The target is the CRISPR-associated endoribonuclease Cas2 from Actinomycetota.

Target sequence: MARRRYLLAYDIRDERRLRAVANCVEGYGHRMQYSVFICDLSPAELVFLRTDIDQLICHSEDSIMLIDLGSSDNPSGIVFLGRHQRLPDRGATII

Starting nanobody, numbered sequentially along the chain: QVQLVESGGGLAKPGGSLRLSCVATGTIYRVFARGWYRQAPGKDRELVAEIASNGRANYADSVKGRFTISRDDAKNAVYLQMSDLKSEDTAVYYCNIFSRRGPSSSSGVVDYWGQGTRVTVSS

Structure prediction before any mutation:
């Protein structure tokens, strides 16, 4: 199955949940900013990620944004200003 | 009722080693992380190490390279191998499990804590 690139951003209102969400997402992708990640995911990995996040967050307080940036082969049109992390190499596989 | 039982604490000399163990009993739902915290007299409890369900480990800067966290999911256990111990490692060490509170995701999350095990490193 082709992998797709996602931008994942979160605003978690509790420090314990924040650490847990960050640790979870670090297993799926690469940190770009404090609460912003790039994740290259198969359809199955996307389901696992969403399930894990759903169980961790407080739905009335926390928010997660997941944006499909298309296939890993296509330029996403991401523009950086100021200090930033390098976009991950598309050759990396997350299992 | 969930109970976490720590063992392996005690007295050590500087440069020595100890291995802490923690075994959980009771019904624990989805586990997101297992960890070790410590509290020295007059200080706040601080994270020492944690290992997430995906195997990713994180450490406090003060213990990196000296301590190693590991787990055994079949035994519902978490371990802390402490090497090159220093006097500033003297504290009560607490086992932690961060998990889903109940069978439904709407139950939220919870931290379970052990009673603590004392580690003393004397110069």
């Amino acid at each position: 199955m082709a992998r797709r690139r996602y931008l994942l951003a979160y605003d978690i209102r509790d420090e314990r949940r924040l650490r847990a969400v960050a640790n979870c997402v670090e297993g799926y992708g690469h940190r770009m900013q404090y609460s912003v990640f790039i994740c290259d995911l198969s359809p199955a990995e996307l389901v696992f990620l969403r399930t894990d996040i759903d169980q961790l967050i407080c739905h009335s307080e926390d928010s997660i944004m997941l944006i499909d940036l298309g296939s890993s082969d296509n330029p996403s049109g991401i523009v950086f200003l100021g200090r930033h992390q390098r976009l991950p190499d598309r050759g990396a596989t997350i299992i | 009722q969930v109970q976490l039982v720590e063992s392996g604490g005690g007295l050590a000399k500087p440069g020595g080693s100890l291995r802490l163990s923690c075994v959980a009993t009771g019904t624990i739902y989805r586990v997101f992380a297992r960890g070790w915290y410590r509290q020295a007299p007059g200080k706040d409890r601080e994270l020492v190490a944690e290992i997430a369900s995906n195997g990713r480990a994180n450490y406090a800067d003060s213990v990196k390279g000296r301590f190693t966290i590991s787990r055994d999911d079949a035994k519902n256990a978490v371990y802390l191998q402490m090497s090159d111990l220093k006097s500033e490692d003297t504290a009560v060490y607490y086992c932690n499990i961060f998990s889903r509170r109940g069978p439904s995701s709407s139950s939220g999350v919870v931290d379970y804590w052990g009673q603590g095990t004392r580690v003393t490193v004397s110069s």

All structures and binding outcomes here are computed predictions, not laboratory measurements.

## Round 1: positions 98 and 111

Two edits in the binder's CDR3, F to I at position 98 and D to S at position 111, are expected to hurt. In the starting design, F98 rests against the target's R16 and A20, while D111 forms a salt bridge with R16. The variant has no reliable predicted placement. Losing the ring, the charge or both could weaken the hold on R16. The starting design remains the running best.

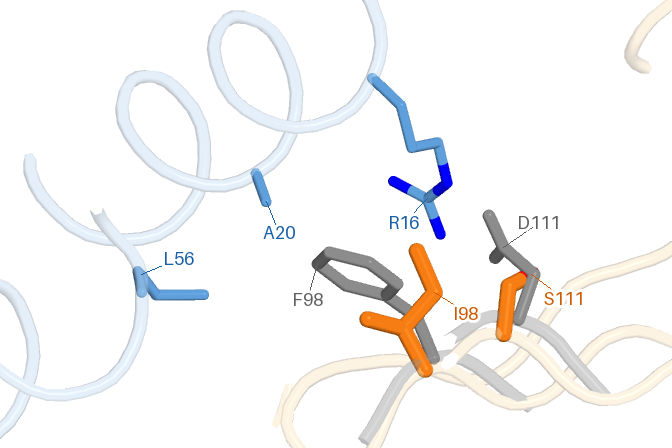
F to I at position 98 and D to S at position 111, overlaid on the earlier pose, with old side chains gray, new ones orange and target R16, A20 and L56 blue. Dashes in these pictures mark polar contacts in a single prediction; only those that persist from model to model count as bonds in the text.

## Round 2: position 100

Changing R to D at position 100 of CDR3 comes out behind in the prediction. The arginine lies against target Q55, but with aspartate the binder's placement becomes uncertain. A short acidic side chain may offer too little surface, and may be repelled by the target's nearby D52. The edit is dropped.

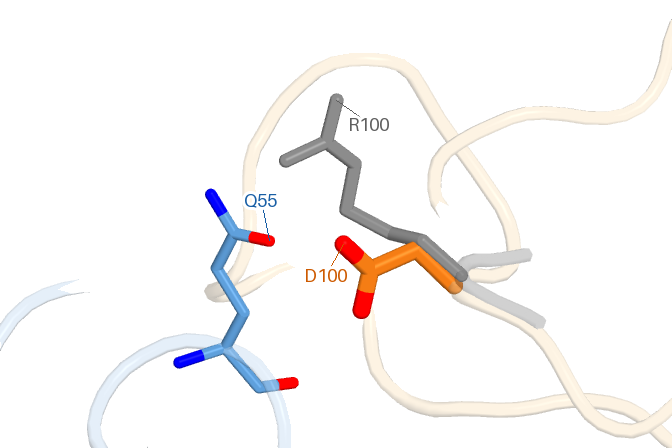
R to D at position 100, overlaid on the earlier pose beside target Q55.

## Round 3: position 98

On its own, F to L at position 98 is expected to hurt. No dependable pose emerges to show whether leucine takes over the contacts with target R16 and A20. Since leucine is also hydrophobic, the result suggests that the size or flat face of the ring matters. F98 stays.

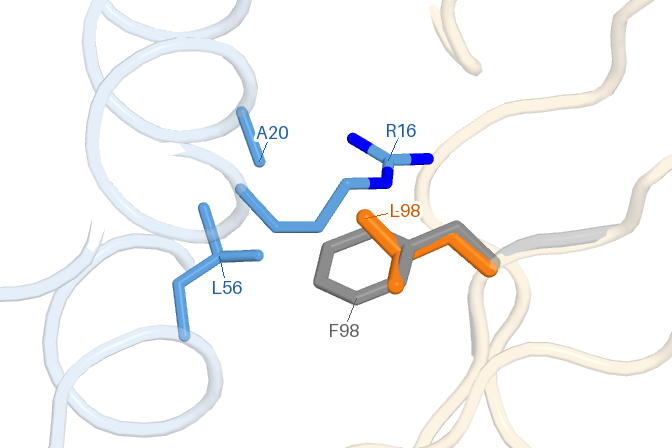
F to L at position 98, overlaid on the earlier pose near target R16, A20 and L56.

## Round 4: positions 32, 100, 105 and 109

This round combines F to D at position 32, R to D at position 100, S to Q at position 105 and V to A at position 109. The variant comes out behind in the prediction and is discarded.

Beforehand, the binder's F32 in CDR1 covers target Q55 and L56, R100 and S105 touch Q55, and V109 touches L56. Afterward, the complex is poorly defined. Stripping nonpolar surface from around L56 is a plausible cost, but the set also includes the edit that does poorly alone in round 2.

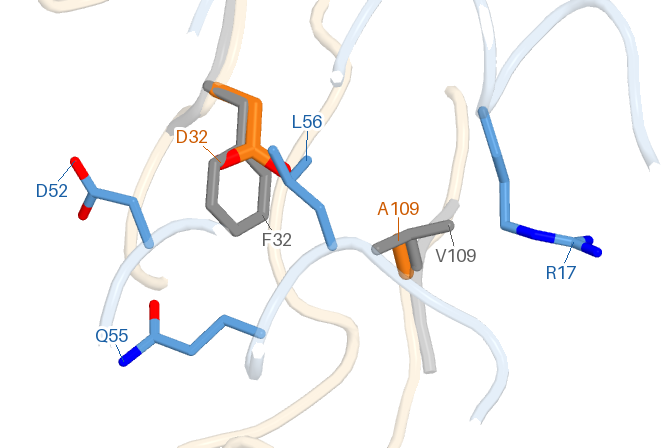
F to D at position 32 and V to A at position 109, overlaid on the earlier pose near target R17, D52, Q55 and L56.

## Round 5: positions 58 and 100

Pairing N to K at position 58 with R to A at position 100 is expected to hurt. The binder's N58, in CDR2, hydrogen-bonds to target N23, and R100 meets Q55; the variant's contacts cannot be read with confidence. Lysine would bring positive charge near target R19, and alanine would leave little to cover Q55, so either could be responsible. The running best is still the starting design.

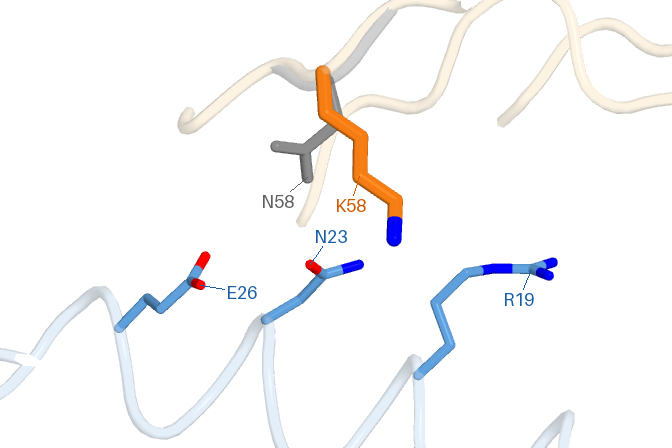
N to K at position 58, overlaid on the earlier pose near target R19, N23 and E26.

## Round 6: positions 52 and 54

With A to G at position 52 and N to S at position 54, both in CDR2, the design comes out ahead in the prediction.

The binder's A52 has no consistent target contact, and N54 only grazes target N23, C24 and G27. After the edits, G52 brushes N23, while S54 sits against it and makes hydrogen bonds involving both side-chain and backbone atoms. The backbones of binder S53 and R56 also bond to N23, as E50 and N58 let go of it. Smaller residues may allow the loop to settle closer to the target's helix. Both edits enter the running best.

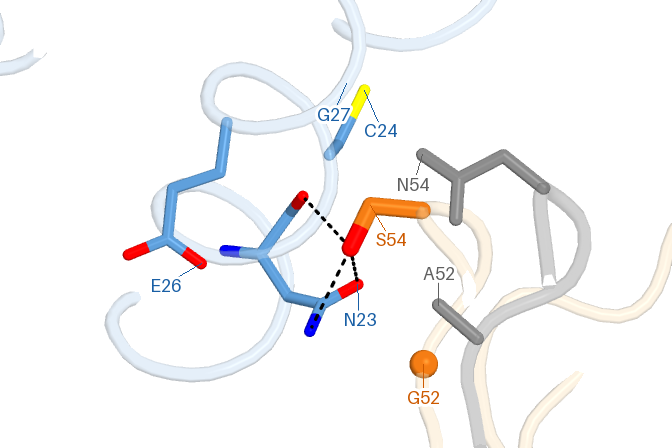
N to S at position 54 and A to G at position 52, with target N23, C24, E26 and G27.

## Round 7: positions 50 and 105

The next pair, E to D at position 50 and S to I at position 105, is expected to hurt badly. In the running best, E50 of CDR2 forms salt bridges with target R16 and R19, and S105 touches Q55. The variant's pose is too uncertain to interpret. Aspartate keeps the charge but shortens the reach, while isoleucine adds bulk, and their effects cannot be separated. Neither is kept.

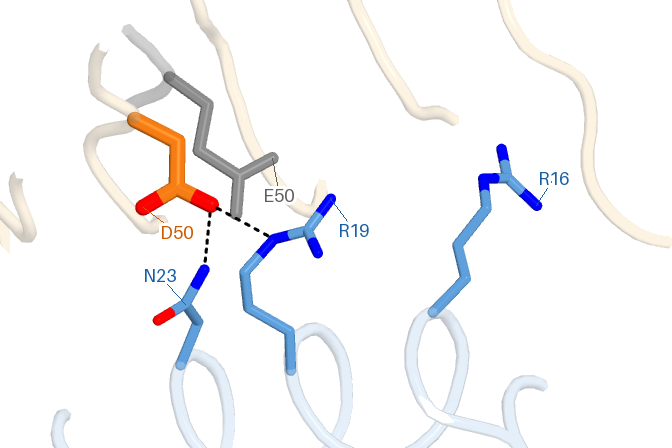
E to D at position 50, with target R16, R19 and N23.

## Round 8: positions 100 and 105

Changing R to H at position 100 and S to L at position 105 leaves the design far behind in the prediction. Both original residues contact target Q55, the arginine through a hydrogen bond as well, and the variant finds no convincing placement. As in rounds 4 and 7, a larger residue at 105 accompanies a loss, which hints at limited room, though that edit never appears alone. The pair is dropped.

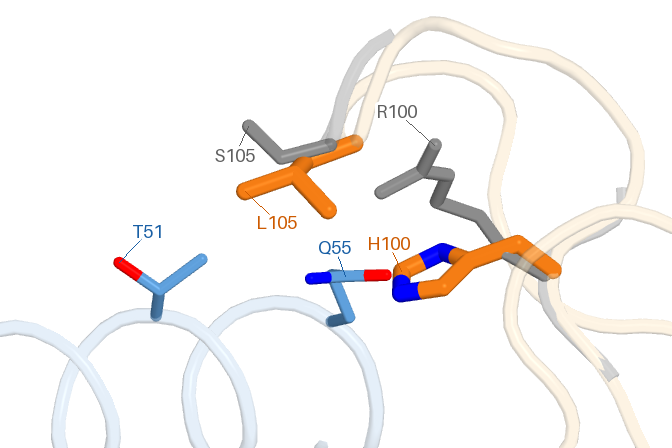
S to L at position 105 and R to H at position 100, overlaid on the earlier pose near target T51 and Q55.

## Round 9: positions 52 and 54

Together, G to D at position 52 and S to Y at position 54 are expected to hurt considerably. The binder's G52 and S54 sit at target N23, where the serine supplies hydrogen bonds. With larger replacements, no trustworthy pose is predicted. Crowding of this close approach is a reasonable inference, consistent with round 6. The running best is unchanged.

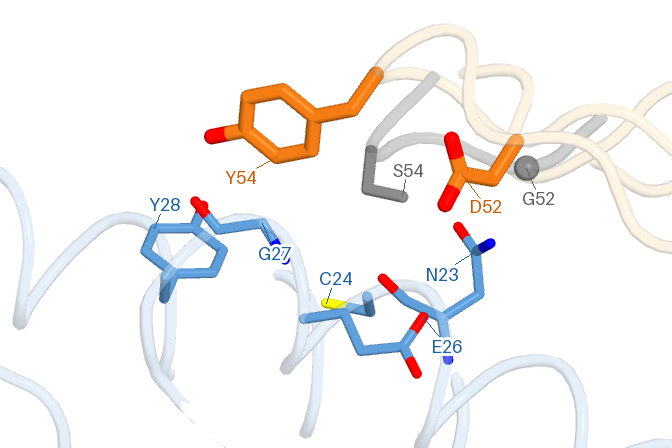
S to Y at position 54 and G to D at position 52, overlaid on the earlier pose near target N23, C24, E26, G27 and Y28.

## Round 10: position 56

A single CDR2 edit, R to K at position 56, is expected to help. Arginine makes a salt bridge with target E26 and a backbone hydrogen bond to N23. Lysine preserves both and also lies snugly against E26. Its slimmer tip may fit this spot more easily without giving up the charge. K56 joins the running best.

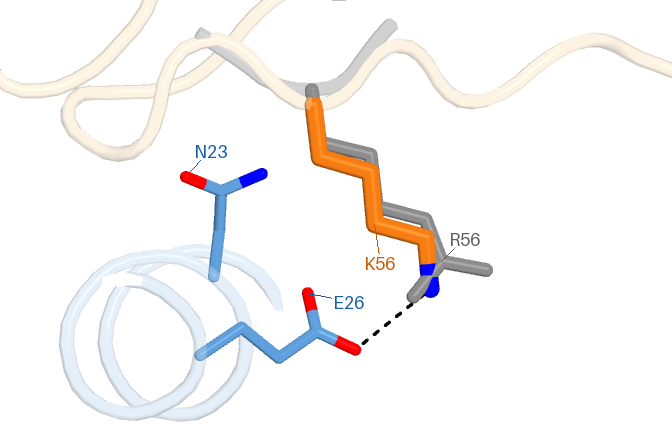
R to K at position 56, with target N23 and E26.

## Round 11: positions 32, 33, 57 and 100

Four edits arrive together: F to I at position 32, A to L at position 33, A to T at position 57 and R to L at position 100. The design comes out far ahead in the prediction.

The binder's F32 lies across target D52, Q55 and L56, whereas I32 turns to A20. L33 joins it there, replacing an alanine that only skims R16. L100 gives up the arginine's hydrogen bond to Q55 but covers D52, Q55 and L56, the patch that position 32 vacates. Position 57 makes no lasting target contact either way.

Elsewhere, binder N58 comes to rest on target R19, while framework residues Y37 and L47 lose it. A hydrogen bond to the backbone of N23 passes from S54 to S53, and K56 now sits near the like-charged target R31. Better nonpolar coverage of both target helices probably explains the gain, but no single edit can claim it. All four are carried forward.

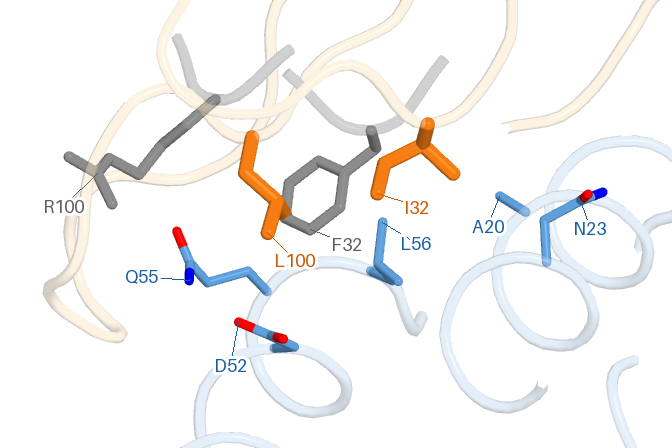
F to I at position 32 and R to L at position 100, with target A20, N23, D52, Q55 and L56.

## Round 12: positions 50, 56, 102 and 111

The combination of E to Y at position 50, K to E at position 56, G to S at position 102 and D to Y at position 111 is expected to hurt severely. The binder's E50 and D111 pair with target R19 and R16 respectively, K56 is near R31, and G102 just reaches Q55. The variant has no well-defined pose. Removing the acidic partners of both arginines may outweigh any relief of repulsion at R31. The set is discarded.

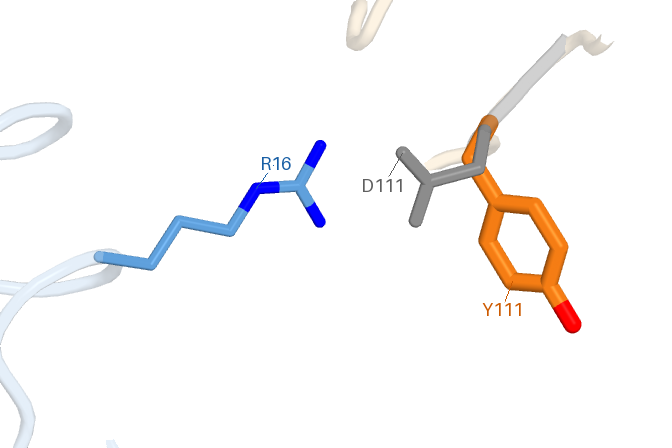
D to Y at position 111, overlaid on the earlier pose beside target R16.

## Round 13: position 32

Changing I to S at position 32 comes out behind in the prediction. Isoleucine's contact with target A20 gives way to a backbone hydrogen bond to N23. Nearby, binder L33 gains contact with R16, N96 loses its hydrogen bond to R16, and S53 and S54 rearrange at N23 and E26. The new polar contacts apparently do not repay the lost nonpolar cover on A20, so I32 stays.

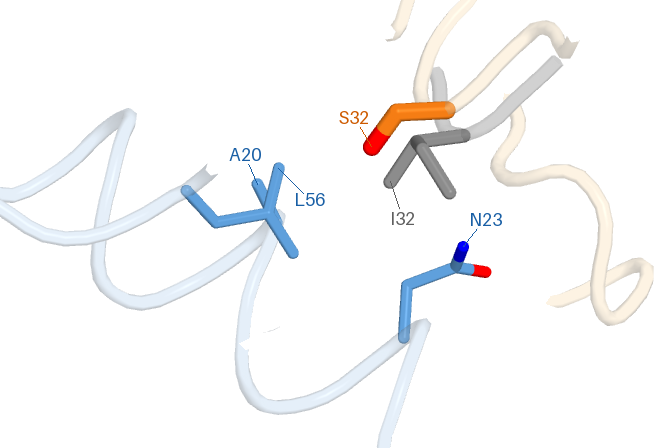
I to S at position 32, with target A20, N23 and L56.

## Round 14: positions 54 and 100

With S to L at position 54 and L to K at position 100, the design falls far behind in the prediction. L54 still touches target E26 but loses the serine's bonds to N23. K100 trades broad contact with D52, Q55 and L56 for a salt bridge to D52 and a hydrogen bond to Q55.

Binder I32 and S53 make new bonds to N23, and S105 bonds to Q55 through its backbone as S104 and G108 cease to. An exposed salt bridge may be poor compensation for close packing, although the loss could equally come from position 54. Neither edit is kept.

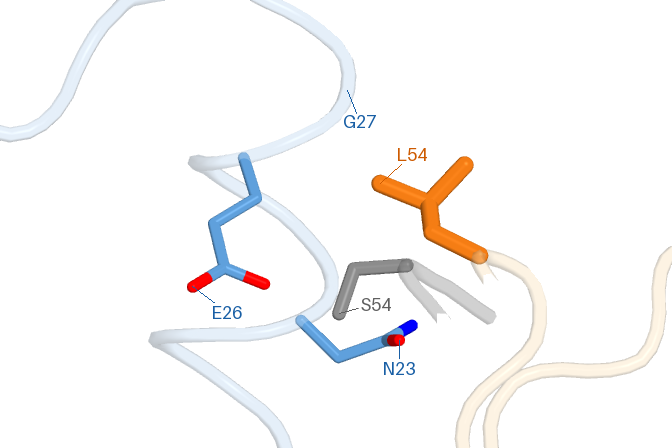
S to L at position 54, with target N23, E26 and G27.

## Round 15: position 50

By itself, E to P at position 50 is expected to hurt greatly. Glutamate lies along target R19 and forms a salt bridge with it; the proline variant cannot be placed reliably. Proline removes the charge and also a backbone hydrogen-bond donor, so it may disturb the binder's own fold as well as the contact. E50 is retained.

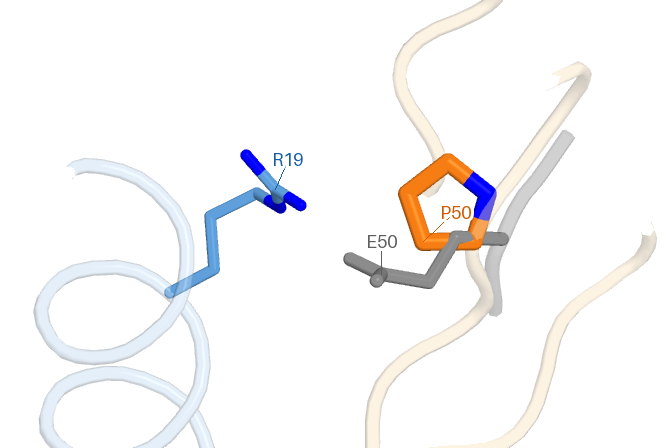
E to P at position 50, overlaid on the earlier pose beside target R19.

## Round 16: position 33

The edit L to I at position 33 comes out behind in the prediction. Leucine rests on target A20, and isoleucine touches both A20 and R19, so the contacts do not explain the loss. Branching nearer the backbone may suit this position less well. The running best keeps L33.

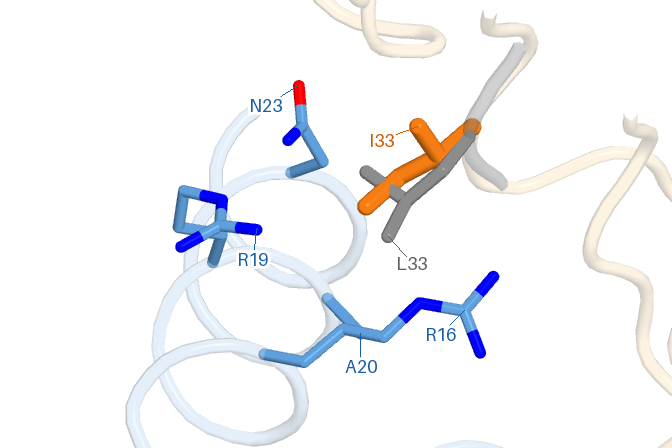
L to I at position 33, with target R16, R19, A20 and N23.

## Round 17: positions 33 and 100

Combining L to V at position 33 with L to R at position 100 is expected to hurt substantially. The leucines cover target A20 and the D52, Q55 and L56 patch respectively, and without them the pose is unresolved. Valine may be too short. Arginine is the original residue at 100, but it no longer has F32 alongside to cover L56. Both edits are dropped.

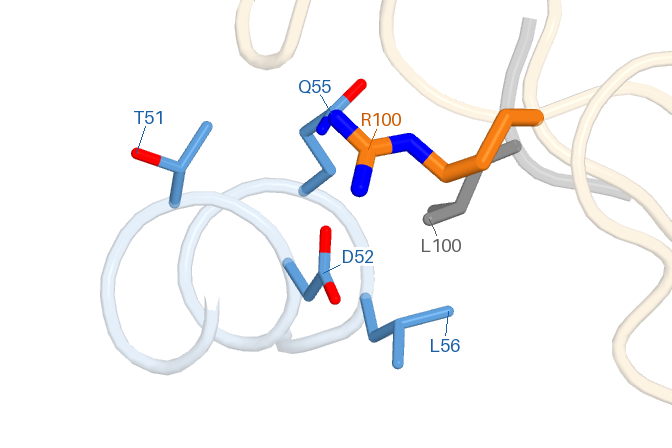
L to R at position 100, overlaid on the earlier pose near target T51, D52, Q55 and L56.

## Round 18: positions 50, 53, 56 and 104

Here the edits are E to D at position 50, S to I at position 53, K to D at position 56 and S to Y at position 104. The variant comes out behind in the prediction.

The binder's D50 keeps the salt bridge to target R19 but loses the close packing. I53 leans on N23 and retains its own backbone bond, though not the bond to N23's backbone. D56 exchanges repulsion near R31 for a salt bridge and backbone bond to R19 and a hydrogen bond to N23. Y104 preserves the backbone bond to Q55.

Meanwhile, binder L33 lifts off A20. The lost packing may outweigh the improved charge pairing, and none of these edits is adopted.

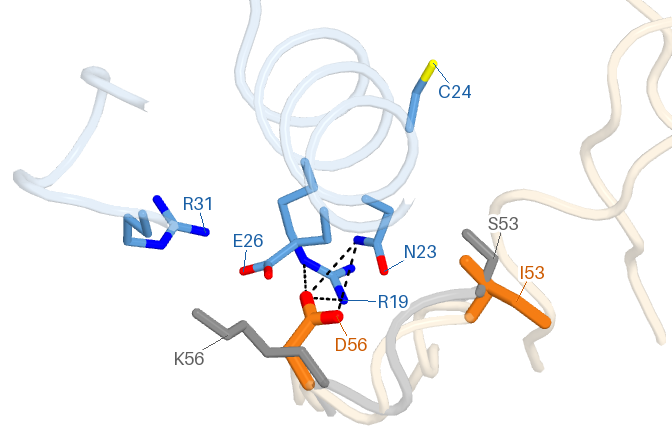
K to D at position 56 and S to I at position 53, with target R19, N23, C24, E26 and R31.

## What the predictions favor

The best design overall is that of round 11, carrying the edits of rounds 6, 10 and 11. It comes out far ahead of the start in the prediction, with a confidently modelled interface.

Final sequence: QVQLVESGGGLAKPGGSLRLSCVATGTIYRVILRGWYRQAPGKDRELVAEIGSSGKTNYADSVKGRFTISRDDAKNAVYLQMSDLKSEDTAVYYCNIFSLRGPSSSSGVVDYWGQGTRVTVSS

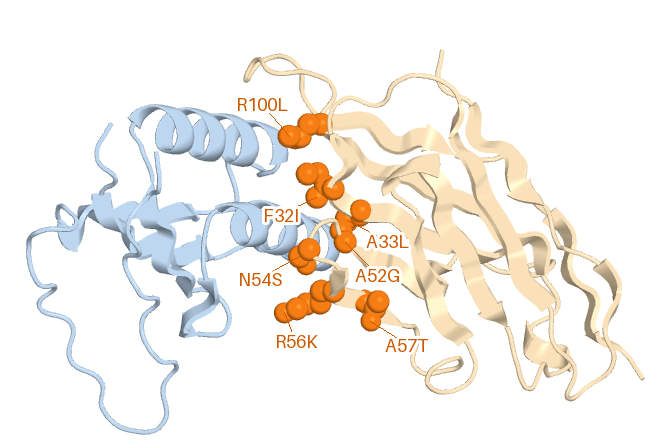
The final complex, with the target pale blue, the binder pale orange and side chains that differ from the start as orange spheres.

The predictions favor nonpolar cover on two target helices. On one, binder I32, L33 and F98 surround A20, and single edits support each choice. On the other, L100 spans D52, Q55 and L56, with F98 and V109 also on L56, though the evidence for L100 comes only from combined edits.

Around this core, the favored designs keep acids at binder positions 50 and 111 for target R19 and R16, while the untested R30 pairs with target D52. Small residues at binder positions 52 to 54 approach N23 closely, with the serines providing hydrogen bonds. Lysine is preferred to arginine at 56, although its final position near R31 leaves that choice less certain.

The predictions argue against replacing the ring at 98 with a smaller aliphatic group, or placing serine at 32, isoleucine at 33, proline at 50 or aspartate at 100. More tentatively, they disfavor bulk at 52, 54 and 105, and new polar contacts gained at the expense of close packing.